Designing a nanobody against RsfS

The target is ribosomal silencing factor RsfS from Bacteroidota.

Target sequence: MAKRKRLADDQTILQAIIEAMHEKKAVDILTINFSEIKNTIYDYFVICSGMNKPQVEAISDSVYGKLRKTYSLHPQAIEGIQNAEWILLDYGSIVVHIFMEYTRKFYRLEDLWADAKLNYYDNLV

Starting nanobody, numbered sequentially along the chain: DVQLVESGGGLVQPGGSLRLSCAASGFTSRIQLMGWFRQAPGKEREFIGAIYWSSDRTYYEVSEKGRFTISRDNSKNTLYLQMNSLRPEDTAVYYCAASLRIGPEHYFDYWGQGTLVTVSS

Every structure and effect described here comes from a computer prediction, not a measurement.

Carrying Y52R and P104Y, the nanobody is predicted to bind more weakly than the starting design, which remains the incumbent, or best so far. Its Y52, in CDR2, rests against target L112, and P104, in CDR3, against target E79, W86 and L88. The variant has no reliable pose, so either swap could be responsible.

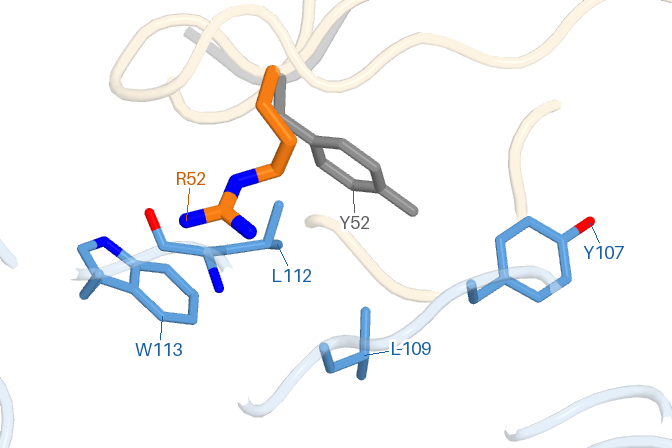
Y52R overlaid on the earlier pose, with the old side chain gray, the new one orange and target Y107, L109, L112 and W113 blue. Only one of the repeated predictions is pictured each time, with dashes for its possible hydrogen bonds; only those that persist from model to model count as bonds in the text.

As a variant of the incumbent, S54N with S99L is a weaker predicted binder. In CDR2, S54 touches and hydrogen-bonds to target W113, while S99 in CDR3 has no consistent partner. Disturbing the W113 contact may matter, but the new pose is uncertain.

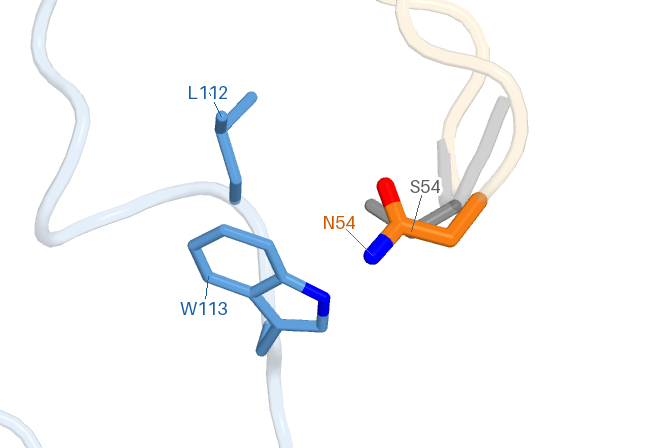
S54N overlaid on the earlier pose, near target L112 and W113.

For predicted binding, the CDR3 pair R101K and P104N is harmful. Binder R101 only grazes target Y42 and E79, so losing proline's packing against target W86 and L88 seems the likelier cause, though no dependable pose confirms it.

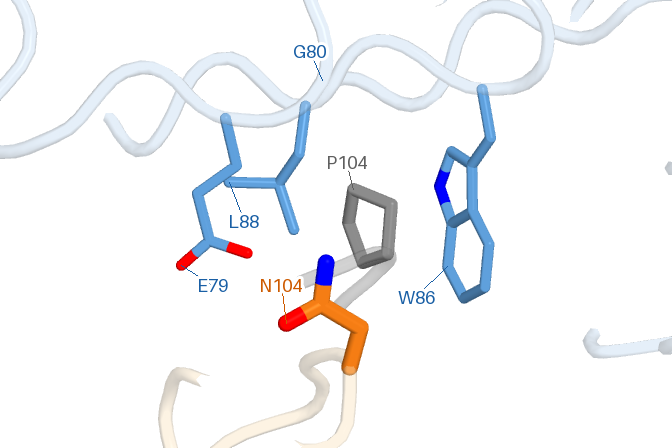
P104N overlaid on the earlier pose, near target E79, W86 and L88.

In the presence of Q32L and S99L, modelled binding appears diminished. Q32, in CDR1, merely brushes target N39, T40, Y42 and W113, and neither leucine can be placed with confidence. The contacts do not explain the loss.

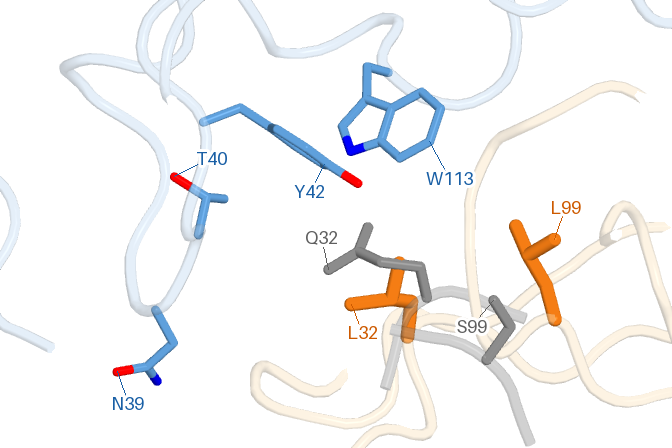
Q32L and S99L with target N39, T40, Y42 and W113.

What S54F and R57D do in CDR2 is boost predicted binding, and both carry forward. F54 trades serine's hydrogen bond for hydrophobic packing across target L112 and W113. R57 bonded to the target backbone but held its positive charge near target R108, whereas D57 forms a salt bridge there. Binder Y52 and T58 also gain hydrogen bonds. Both swaps make chemical sense, and their contributions cannot be separated.

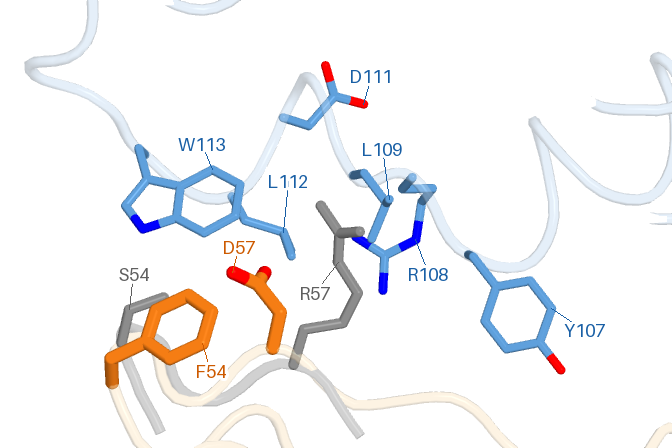
S54F and R57D with target Y107, R108, L112 and W113.

Carrying F54E, the nanobody is expected to bind more weakly than the new incumbent. No clear pose emerges, but a charged carboxylate is probably a poor substitute for a ring lying against target L112 and W113.

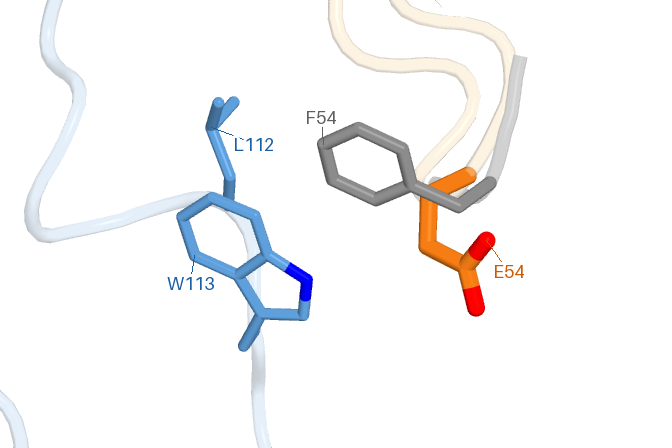
F54E with target L112 and W113.

As a variant of the incumbent, H106F in CDR3 is a weaker predicted binder. Histidine hydrogen-bonds to target Y107, which phenylalanine cannot do, and the new ring finds no lasting contact. The pose shifts, and binder Y52 and D57 lose contacts too, suggesting that the histidine helps position the whole nanobody.

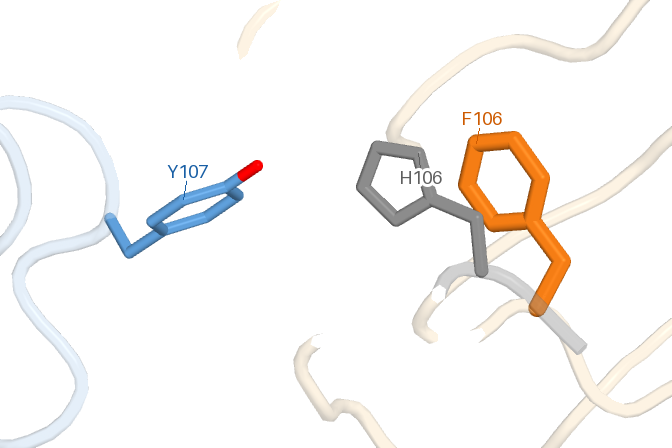
Binder H106F with target Y107.

For predicted binding, R101K with G103I is very harmful. In the incumbent, R101 now forms a salt bridge with target E79, and G103 skims target E79, W86 and L88. Isoleucine may crowd that spot, or lysine may bridge less well; the pose is too uncertain to tell.

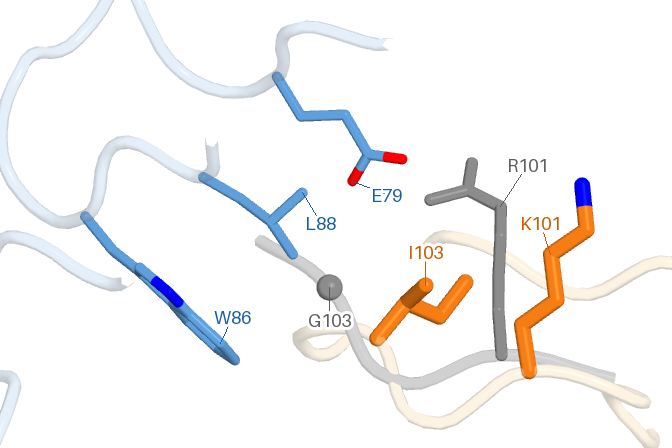
R101K and G103I overlaid on the earlier pose, near target E79, W86 and L88.

In the presence of P104E, computed binding appears greatly diminished. Proline nestles against target E79, G80, W86 and L88. The variant has no trustworthy pose, but glutamate would plausibly put a negative charge beside both an acid and a hydrophobic patch.

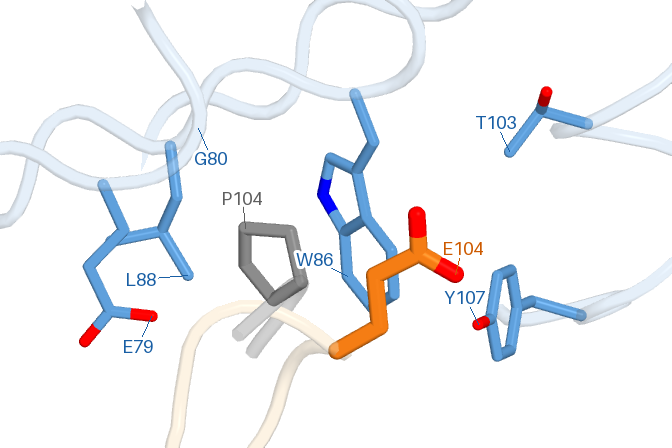
P104E overlaid on the earlier pose, near target E79, G80, W86 and L88.

What D57Y does is boost predicted binding greatly, making this variant the incumbent. The salt bridge goes, but tyrosine lies against target Y107, R108 and D111 and hydrogen-bonds to the backbone of target F106. Binder Q32 gains a hydrogen bond to target W113, and binder S55 one to the backbone of target D111. This broader fit apparently outweighs the losses, which include binder F54's contact with target L112.

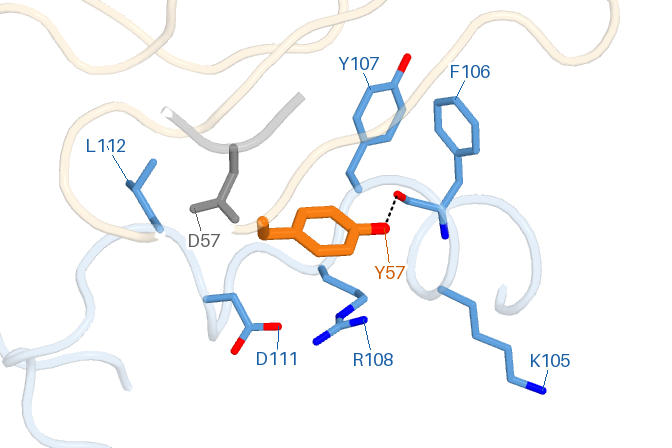
D57Y with target F106, Y107, R108 and D111.

Carrying G103V and P104M, the nanobody is predicted to bind far more weakly than this incumbent. Valine, like glycine, hardly meets the target. Methionine adds a backbone hydrogen bond to target E79 and touches target I87 instead of L88, while binder I102 loses target L109. CDR3 may sit less snugly, though neither swap is isolated.

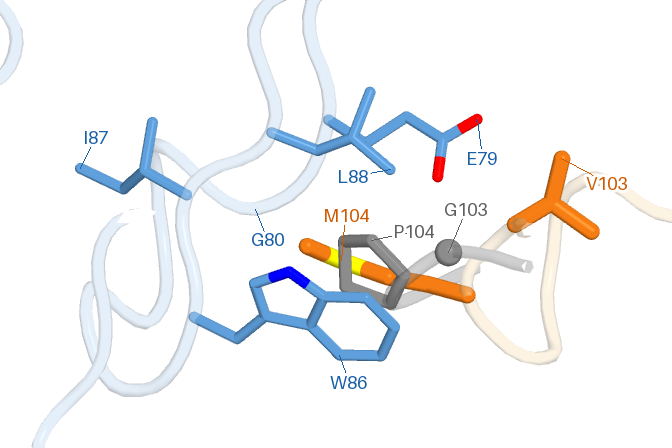
G103V and P104M with target E79, W86, I87 and L88.

As a variant of the incumbent, P104N alone is a far weaker predicted binder, with no settled pose. Proline's compact ring both restrains the backbone and fits against target W86 and L88, and a flexible, polar asparagine probably does neither job as well.

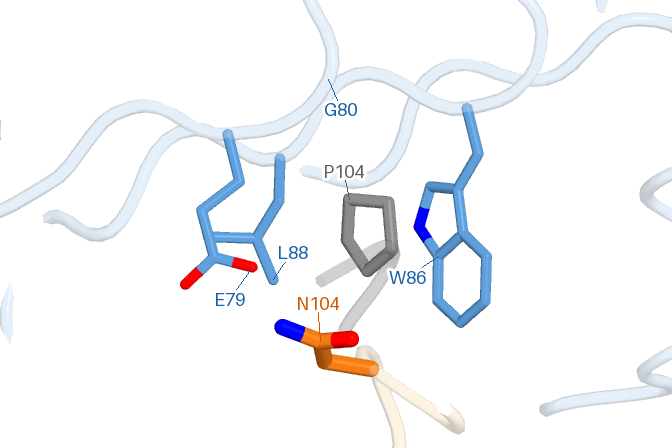
P104N overlaid on the earlier pose, near target E79, G80, W86 and L88.

For predicted binding, Y52H with Y59D is very harmful. Binder Y52 hydrogen-bonds to the backbone of target Y107 and contacts target Y107, D111 and L112, while binder Y59 leans on target F106 and Y107. The replacements cannot be reliably placed, but likely cover less of this surface.

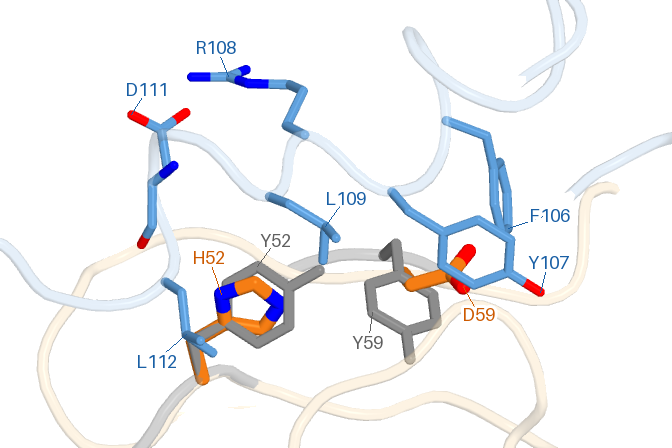
Y52H and Y59D overlaid on the earlier pose, near target F106, Y107, D111 and L112.

In the presence of G103F, modelled binding appears sharply diminished. Glycine only lightly touches target E79, W86 and L88, and the variant's pose is unresolved. Together with the isoleucine and valine variants, this suggests the loop needs glycine's small size or backbone freedom.

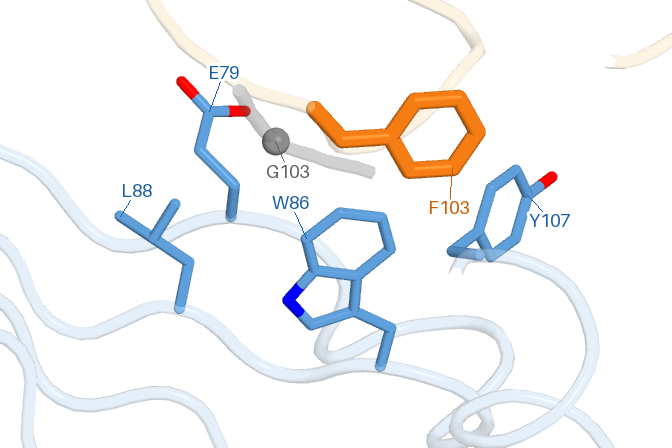
G103F with target E79, W86, L88 and Y107.

What S55N does in CDR2 is reduce predicted binding greatly. Serine bonds to the backbone of target D111 and touches target A114; asparagine bonds to the backbone of target L112 instead. Binder Y57 and I102 gain some packing, but Q32 and Y52 lose hydrogen bonds, so the longer side chain may pull the network out of register.

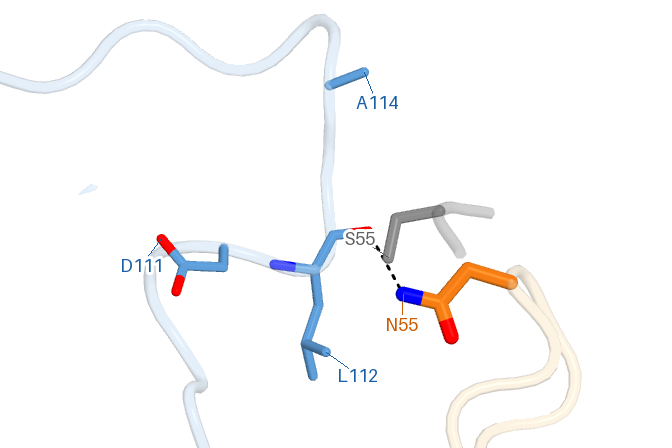
S55N with target D111, L112 and A114.

Carrying Y52L and F54N, the nanobody is expected to bind far more weakly than the incumbent. The swaps remove Y52's ring and hydroxyl beside target Y107, and F54's ring against target W113. Either loss could matter, and no convincing pose distinguishes them.

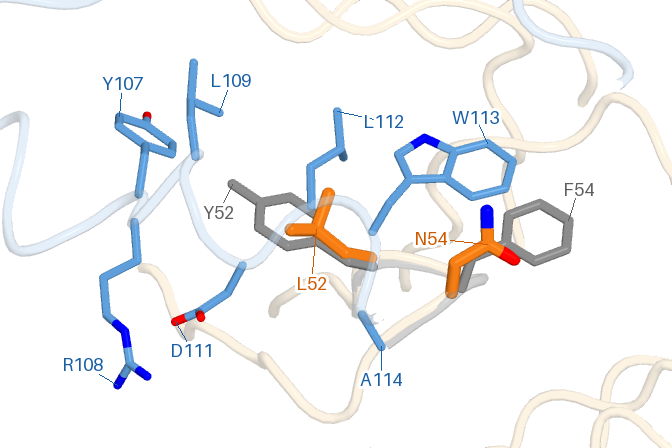
Y52L and F54N overlaid on the earlier pose, near target Y107, D111, L112 and W113.

The best design overall carries S54F and R57Y, the latter reached by way of aspartate. It has a confidently modelled interface and is predicted to bind far better than the start.

Final sequence: DVQLVESGGGLVQPGGSLRLSCAASGFTSRIQLMGWFRQAPGKEREFIGAIYWFSDYTYYEVSEKGRFTISRDNSKNTLYLQMNSLRPEDTAVYYCAASLRIGPEHYFDYWGQGTLVTVSS

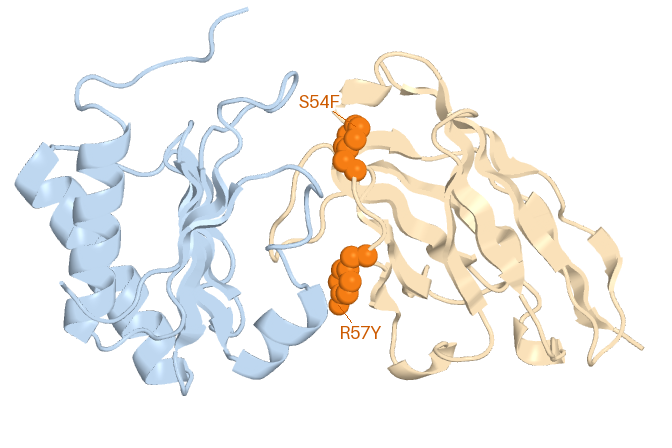
The final complex, with the target pale blue, the binder pale orange and the S54F and R57Y side chains as orange spheres.

The predictions favor a binder that covers the target's F106 to A114 stretch with aromatic side chains: tyrosines at 52, 57 and 59, and phenylalanine at 54 against target W113. The evidence is clearest at 57, where tyrosine outdoes even a salt-bridging aspartate; 52 and 59 change only in paired swaps. Well-placed hydrogen bonds matter too, from a small serine at binder position 55 and a histidine at 106.

In CDR3, the predictions favor keeping G103 and P104 beside target E79, W86 and L88, supported in the model by binder R101's salt bridge and I102's hydrophobic packing. They argue against adding bulk at binder position 103, replacing the proline, lengthening 55 to asparagine, or putting an acid at 54 or 104.